# An antibody Fv against a RidA family protein

The target is a RidA family protein from Alphaproteobacteria.

Target sequence: MAAYCRAVVEGDYIHVSGTVGADPETGEMPEDAGLQARNIFRIVKPVLEENGSGIDLVIRNRVFLTDIEHLQAVAEVLRENFADNPPANTTLLTGIPAPGAKVEIEITAKRRDA

Starting Fv: VH: QVQLQQPGAELVQPGTSVRLSCKASGYTFTDYFIHWVKQRPGQGLEWIGEILPQYGLVNYNEKFKTKATLTVDKSSSTAYMQLSSLTSEDSAVYYCTRSDIFGVPFDYWGQGTLVTVSA VL: DIQMTQSPASLSASVGETVTITCRASGNILIILAWYQQKQGKSPQLLVYNAKKLADGVPSRFSGSESGTQYSLKINSLQPEDFGSYYCQHYKNLPYTFGSGTKLELK

Modelled complex:
């Protein structure tokens, strides 16, 4: 089972649903929170591009973690993806309903040329 | 206005411990890492470690993990670093500084505390 | 651990000159690098982060660039207040490390 995420395009903005890091090819949830975060971007990036956007146009990021111990592994992934254009960010500790999920990310982006 | 306030100097004896303070104001103390940085005369800057005050999450540079202990008091918005078993090699200026989690590194620095370990 | 090799160790220049300071990372840091200025007797101050982004209030005569694992800080048309020490620092992963510093002195 492949993972994917939903996006709602409204006006100049693309709102991507909270996305967890199951492998987009196999549907398996890896144990490592950093790899889960990398998988989230593998899922989200093409969705943004299909809707006239990109990682470079992300303006708002919300990160949900099940445990603070996941923070540095996830943060490293965020820095790598957002170094050129850092978005506003909020990080929370909370439960995530998806089995095995350690991180969930919710993204808002602008459309290109908006 | 973001400020990190440190005492100017500490004169201490070899073999003892000292606790350095870093009082934060002008921002939400629990949302930023506090880092500690050592600078000896004629030597550059060394990162000692970091603490995220909300959770007490601490990460140390391996070189300092038996020398330094990082703590916070959230009610007073104060970070602490204890240095143990002081030697002359610990004589240095020690800075506290902050970072956000993701985007901007060490954007505000304390004025530094000069620790002098008596000979 | 990633090491930052900074050069030159010292540099003499006159007001109005343009200077460049470099750091080379021992591994790929993916532009996750900062530059700091430290004037004598003062704490460091952030100048540049993510290799090229100027911190708030930093004059446009400062600029950062990168090529592979080499990072540069350029100061166009030096002003009297620019003399002091400069340090690079990576923050890609723990532990964070600084370059050894460059002392920029008035010729």
């Amino acid at each position: 089972m492949a993972a994917y995420c939903r996006a709602v395009v409204e006006g100049d903005y693309i709102h991507v649903s909270g996305t967890v890091g199951a492998d987009p090819e196999t549907g398996e949830m890896p144990e490592d929170a950093g790899l889960q975060a990398r998988n989230i971007f593998r899922i989200v990036k093409p969705v943004l591009e299909e809707n006239g956007s990109g990682i470079d146009l992300v303006i708002r990021n919300r990160v949900f973690l099940t445990d603070i111990e996941h923070l540095q592994a996830v943060a490293e992934v965020l820095r790598e993806n957002f170094a050129d254009n850092p978005p506003a960010n909020t990080t929370l500790l909370t439960g995530i309903p998806a089995p095995g999920a350690k991180v969930e990310i919710e993204i808002t982006a602008k459309r290109r040329d908006a | 206005q973001v400020q990190l306030q440190q005492p100017g100097a500490e004169l201490v004896q070899p073999g003892t411990s000292v606790r350095l303070s870093c009082k934060a104001s002008g921002y939400t103390f629990t949302d930023y890492f506090i880092h500690w940085v050592k600078q000896r005369p004629g030597q550059g800057l060394e990162w000692i470690g970091e603490i995220l005050p909300q959770y007490g999450l601490v990460n140390y540079n391996e070189k300092f993990k038996t020398k330094a202990t990082l703590t916070v008091d959230k009610s007073s918005s104060t970070a602490y670093m204890q240095l143990s078993s002081l030697t002359s090699e610990d004589s240095a200026v020690y800075y506290c500084t902050r970072s956000d989690i993701f985007g901007v590194p060490f954007d505000y620095w304390g004025q530094g505390t000069l620790v002098t370990v008596s000979a | 651990d990633i090491q930052m090799t900074q050069s030159p160790a010292s540099l003499s220049a006159s007001v109005g000159e343009t200077v460049t300071i470099t750091c080379r990372a021992s591994g790929n840091i993916l532009i996750i690098l900062a530059w700091y200025q430290q004037k004598q007797g003062k704490s460091p101050q952030l100048l540049v982060y993510n290799a090229k982004k100027l911190a708030d209030g930093v004059p446009s005569r400062f600029s950062g660039s990168e090529s592979g694992t080499q990072y540069s800080l350029k100061i166009n048309s030096l002003q009297p207040e620019d003399f002091g020490s400069y340090y690079c620092q990576h923050y890609k992963n723990l532990p964070y490390t600084f370059g050894s510093g460059t002392k920029l002195e008035l010729k």

Numbering runs sequentially along each chain. All structures and effects here are model predictions, untested by experiment.

The heavy chain covers the target's helical residues I68, L71, Q72, A75 and L78 and reaches strand residues N89, T91 and L93. The light chain meets the target's charged E76, R79 and E80 and the loop carrying A83, D84 and P86. Each mutant is compared with the parent sequence, the best design so far.

## The hydrophobic patch and R79

The first mutant is heavy-chain F102G + light-chain Y91M. F102 lies against target L71, A75, L78, N89 and T91, while Y91 touches target R79 and hydrogen-bonds to its backbone. The pair makes for a much worse predicted binder. No reliable pose emerges. Glycine probably leaves the hydrophobic patch uncovered, though Y91M may contribute.

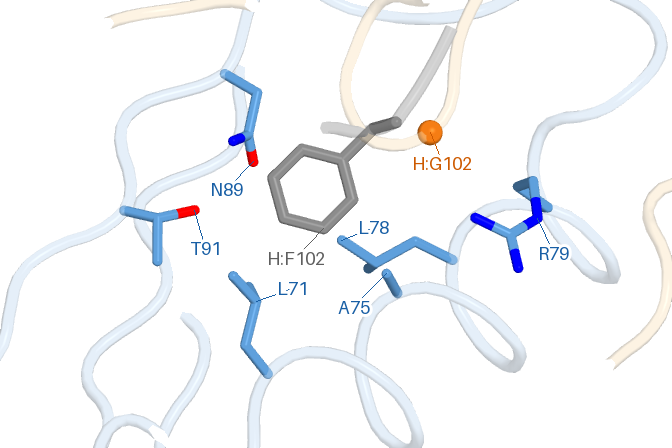
Heavy-chain F102G, with the old side chain gray, the new residue orange, and target L71, A75, L78, R79, N89 and T91 blue. Throughout, dashed lines are the polar contacts of just the one model drawn; the description keeps to bonds found in a majority of the models.

Light-chain I32D replaces an isoleucine resting against target R79 and E80. The mutant is predicted to bind far less strongly than the parent sequence. Its placement is uncertain, plausibly because aspartate gives up nonpolar contact and brings a negative charge beside E80.

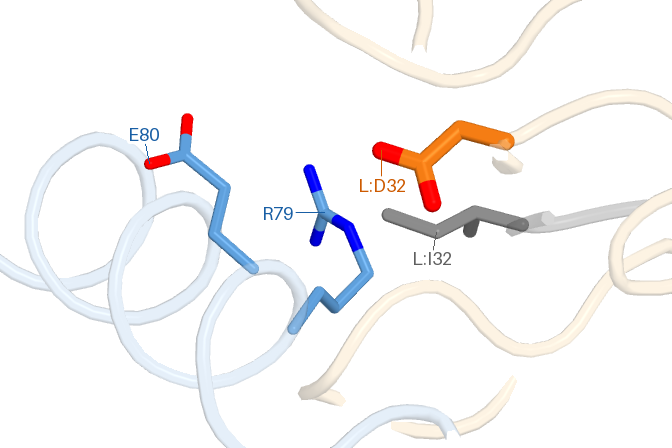
Light-chain I32D beside target R79 and E80.

## Around target I68 and L71

Heavy-chain L57Y changes a CDR-H2 leucine touching target I68 and L71. Set against the parent sequence, this mutant is a much stronger predicted binder. Tyrosine keeps both contacts, reaches target Q72 and hydrogen-bonds to its backbone, so a longer, polar-tipped ring seems to suit this spot. L57Y is carried forward.

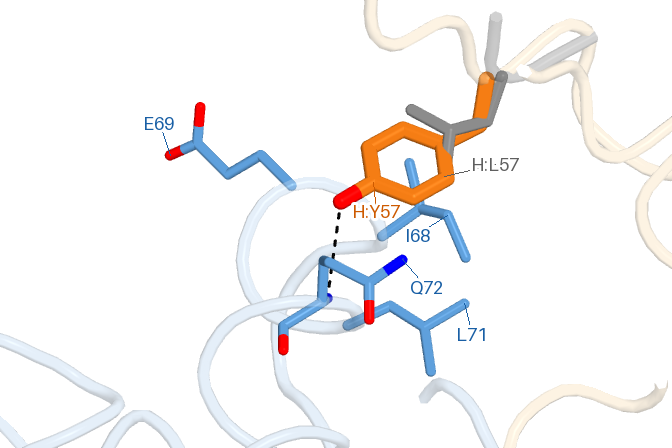
Heavy-chain L57Y with target I68, E69, L71 and Q72.

In heavy-chain Y55I + N59Q, the original tyrosine contacts target I68 and L93, and the asparagine only grazes target Q72. Of the two sequences, the better predicted binder is by far the parent. The mutant has no dependable pose. Isoleucine may be too short to reach L93, but the mutations cannot be separated here.

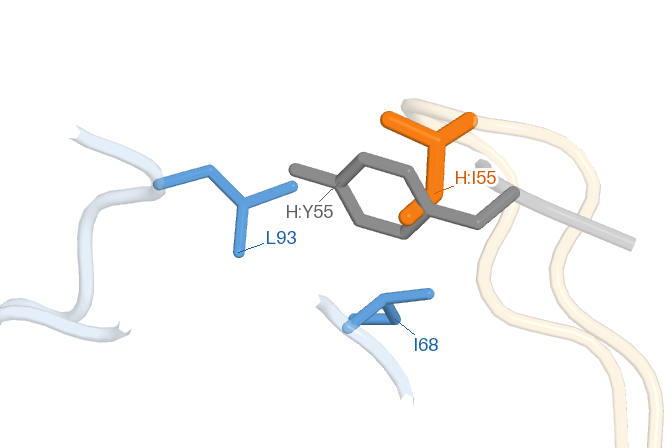
Heavy-chain Y55I near target I68 and L93.

Heavy-chain Y57R + F102H alters the ring beside target I68, L71 and Q72 and the ring over the target's L71/A75/L78 patch. With these mutations, modelled contact with the target weakens sharply. No convincing complex forms, perhaps because both replacements put polar groups against nonpolar surface.

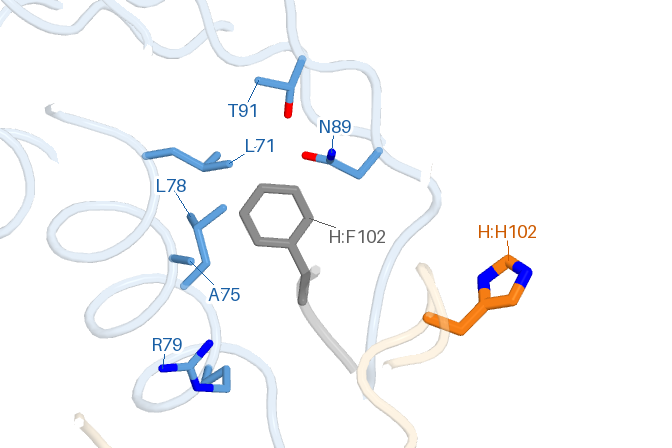
Heavy-chain F102H, laid onto the parent's pose, with target L71, A75, L78, R79, N89 and T91.

## Across both chains of the interface

Light-chain I32Y swaps the isoleucine beside target R79 and E80 for an aromatic residue. Predicted affinity stays about where it was. Tyrosine touches target R79 and A83 and hydrogen-bonds to the R79 backbone, while heavy-chain I101 and light-chain N50 lose hydrogen bonds. Gains and losses appear to cancel, and I32 stays.

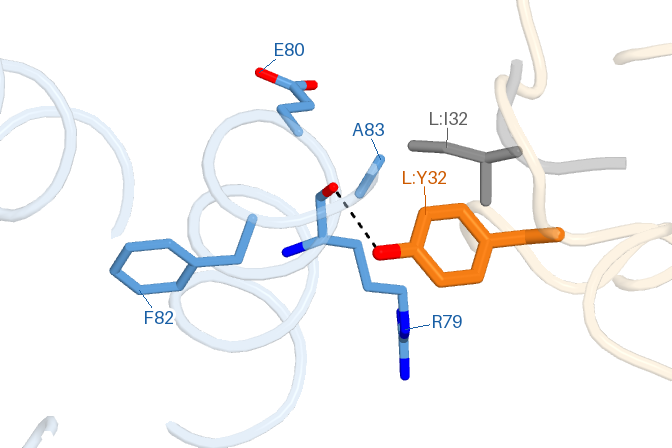
Light-chain I32Y with target R79, E80, F82 and A83.

Heavy-chain V104P changes a CDR-H3 residue with no steady target contact. It makes for a much worse predicted binder. The pose becomes unreliable, which direct contacts cannot explain. Proline restricts the backbone and may distort the loop in this sequence context.

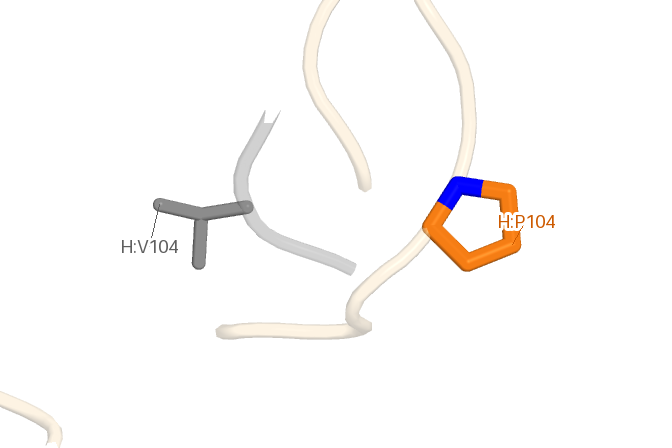
Heavy-chain V104P, laid onto the parent's pose, with no target residue close enough to draw.

Heavy-chain Y55I + light-chain Y91G removes the tyrosines contacting target I68 and L93, and target R79, respectively. This mutant is expected to bind less strongly than the parent sequence. I55 keeps I68 but misses L93, and G91 retains only the backbone hydrogen bond to R79. Heavy-chain Y57 and I101 also lose hydrogen bonds. Either smaller residue could account for the decline.

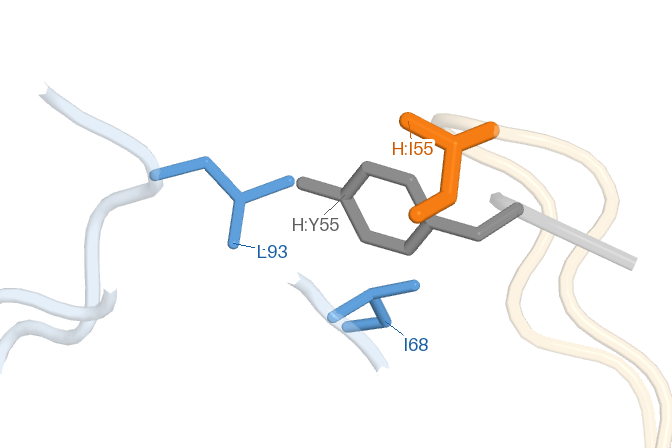
Heavy-chain Y55I beside target I68 and L93.

Heavy-chain E50R + Y57K replaces a glutamate hydrogen-bonded to target Q72 and the tyrosine against target I68, L71 and Q72. Relative to the parent sequence, it is a far weaker predicted binder. It finds no settled pose. Positive charges may be poor substitutes for a hydrogen-bond acceptor and a flat ring.

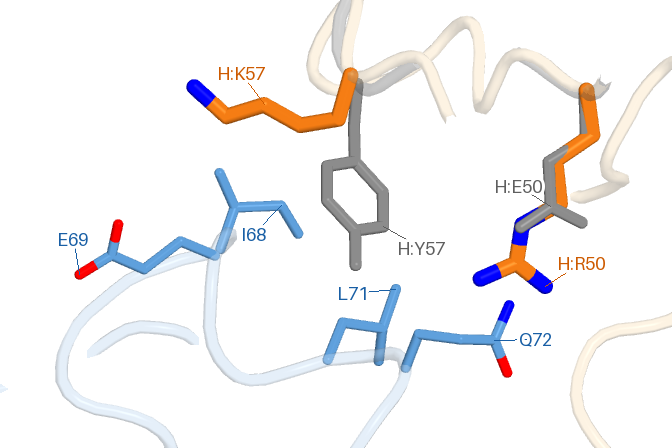
Heavy-chain Y57K + E50R, laid onto the parent's pose, with target I68, E69, L71 and Q72.

Light-chain I31V shortens a side chain touching target A83. Neither mutant nor parent sequence is clearly the better predicted binder. Valine only brushes A83, suggesting that this contact contributes little. I31 is retained.

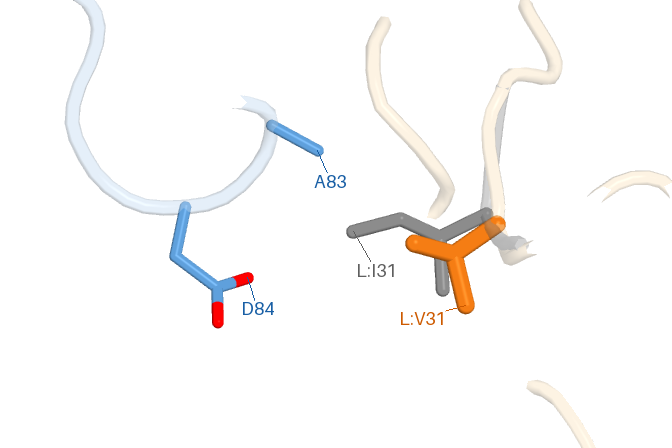
Light-chain I31V near target A83 and D84.

Heavy-chain L52Y enlarges a residue in marginal contact with target L71. Modelled binding weakens greatly. Tyrosine gets no better hold on L71, and hydrogen bonds vanish from heavy-chain E50 and Y57 to target Q72, and from heavy-chain I101 to target R79. The ring probably displaces its neighbours.

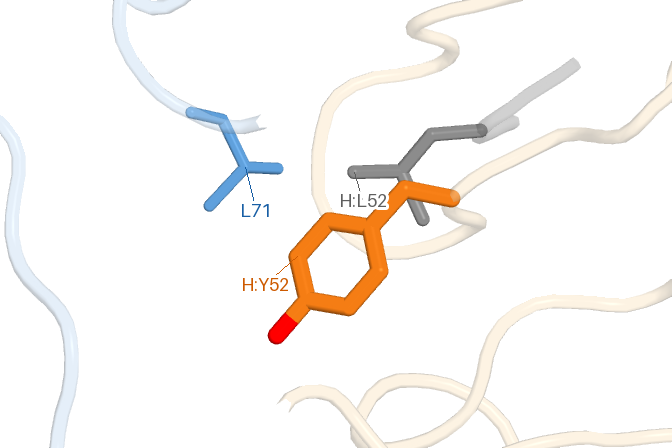
Heavy-chain L52Y beside target L71.

## CDR-H3 and its surroundings

Heavy-chain F102I + G103W changes the phenylalanine covering target L71, A75, L78, N89 and T91, and an adjacent glycine without steady contact. Predicted affinity rises steeply. I102 keeps A75 and L78 and gains a backbone hydrogen bond to target R79, while heavy-chain I101 loses its own. W103 spreads over target L78, R79, F82, P86 and P87. The smaller isoleucine may make room for tryptophan to cover more nonpolar surface, though neither is tested alone. Both are carried forward.

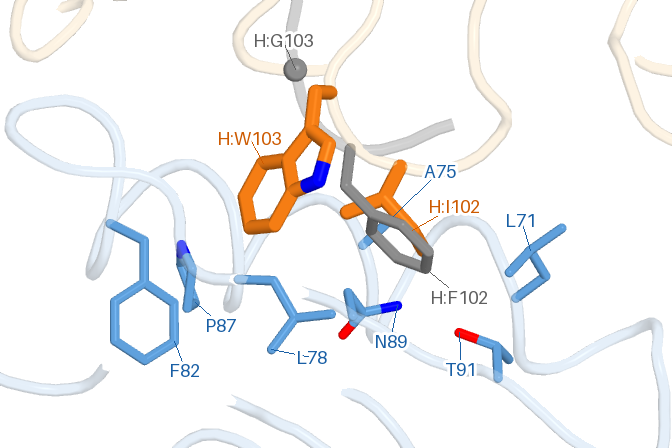
Heavy-chain F102I + G103W with target L71, A75, L78, F82, P87, N89 and T91.

In heavy-chain D100E + light-chain L94M, the original aspartate has no lasting target contact and the leucine touches target Q72. The pair makes for an essentially unchanged predicted binder. E100 remains out of contact, and M94 skims target E76 instead. These conservative changes seem tolerated, but neither is kept.

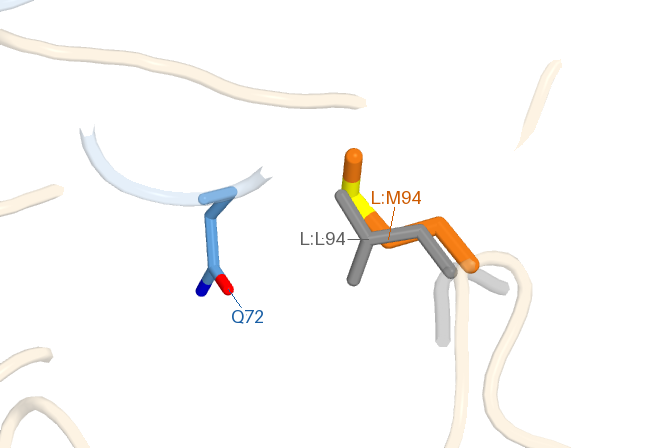
Light-chain L94M near target Q72.

Heavy-chain Y57D + light-chain I31M replaces the tyrosine over target I68, L71 and Q72 and an isoleucine now touching target A83 and D84. The mutant is computed to bind much less strongly than the parent sequence. D57 reaches only I68, and M31 holds no steady contact. Trading a ring for a short acid near target E69 is a likely cost, although I31M may share responsibility.

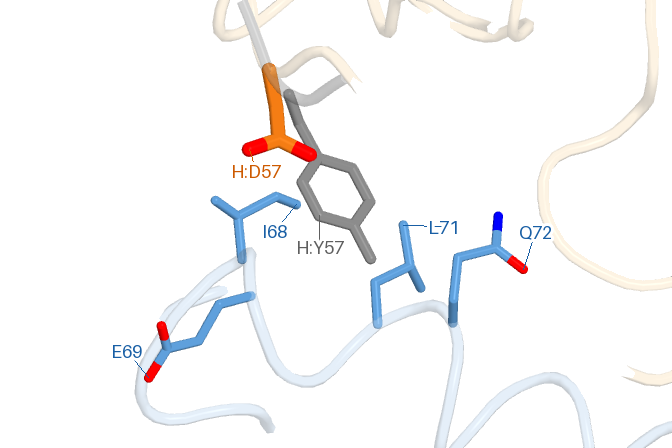
Heavy-chain Y57D with target I68, E69, L71 and Q72.

Heavy-chain V104P + P105Y moves a proline one position earlier. V104 now touches target R79, whereas P105 has no steady contact. Set against the parent sequence, the mutant is a stronger predicted binder. P104 keeps R79 and Y105 stays off the target. Heavy-chain I101 gains target T91, and W103 exchanges target L78 and P87 for A83, suggesting a reshaped loop. V104P alone was very costly earlier, so the difference may lie in avoiding consecutive prolines or in the new residues at 102 and 103. Both mutations are carried forward.

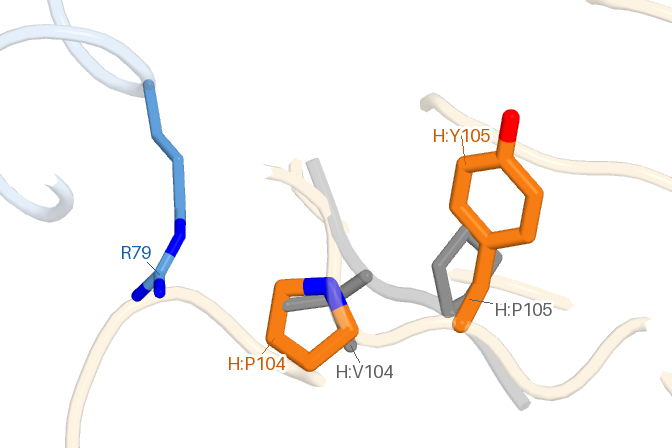
Heavy-chain V104P + P105Y beside target R79.

Heavy-chain F33L + P104F alters residues touching target L71 and R79, respectively. The better predicted binder, by a wide margin, is the parent sequence. L33 loses steady contact, and F104 meets target Q72 instead of R79. Shorter reach at 33, an altered loop at 104, or both may be responsible.

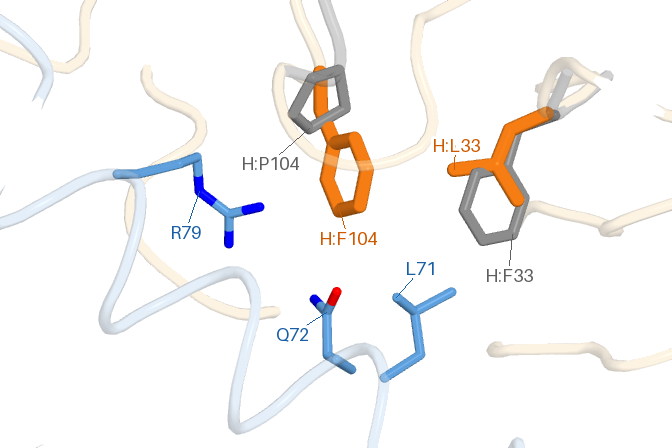
Heavy-chain P104F + F33L with target L71, Q72 and R79.

Heavy-chain Y55W + I102M changes the tyrosine against target I68 and L93 and the isoleucine that touches target A75 and L78 and bonds to R79 through its backbone. With this pair, binding is expected to weaken. All those contacts persist and M102 adds target T91, so the contacts do not explain the decline. The parent sequence stands.

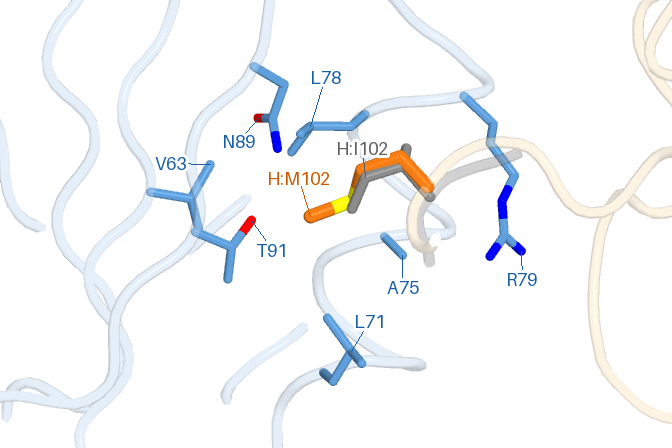
Heavy-chain I102M with target V63, L71, A75, L78, R79, N89 and T91.

## What the target wants from a binder

The best design carries heavy-chain L57Y + F102I + G103W + V104P + P105Y with the original light chain. It has a confidently modelled interface and is predicted to bind far better than the start.

Final Fv: VH: QVQLQQPGAELVQPGTSVRLSCKASGYTFTDYFIHWVKQRPGQGLEWIGEILPQYGYVNYNEKFKTKATLTVDKSSSTAYMQLSSLTSEDSAVYYCTRSDIIWPYFDYWGQGTLVTVSA VL: DIQMTQSPASLSASVGETVTITCRASGNILIILAWYQQKQGKSPQLLVYNAKKLADGVPSRFSGSESGTQYSLKINSLQPEDFGSYYCQHYKNLPYTFGSGTKLELK

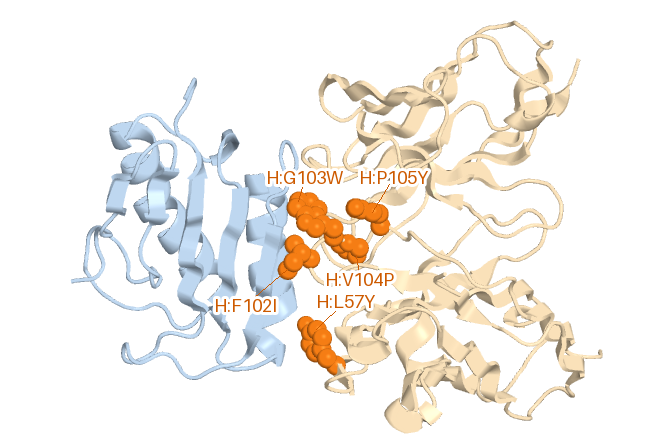
The final complex, with the target pale blue, the binder pale orange and the side chains that differ from the start as orange spheres.

The predictions favor broad nonpolar coverage by the heavy chain: aromatic F33, Y55 and Y57 around target I68, L71 and L93, isoleucines at 101 and 102 against target L71, A75, L78 and T91, and W103 over target R79, F82, A83 and P86. Y57 no longer hydrogen-bonds to target Q72 in the final model, so its ring may matter more than that bond. Proline at 104 is favored only alongside the other CDR-H3 mutations.

Polar contacts complete the modelled interface. Heavy-chain E50 and light-chain Y96 hydrogen-bond to target Q72. Target R79 bonds to the backbones of heavy-chain I102 and light-chain Y91 and K92, and K92 forms a salt bridge with target E80. Light-chain N50 and K53 hold the backbone of target A83 and D84.

The predictions argue against an acid at light-chain 32 and a bulky ring at heavy-chain 52. On evidence from paired mutations only, they also disfavor charge at heavy-chain 57, glycine or histidine at heavy-chain 102, and smaller residues at heavy-chain 33 and 55.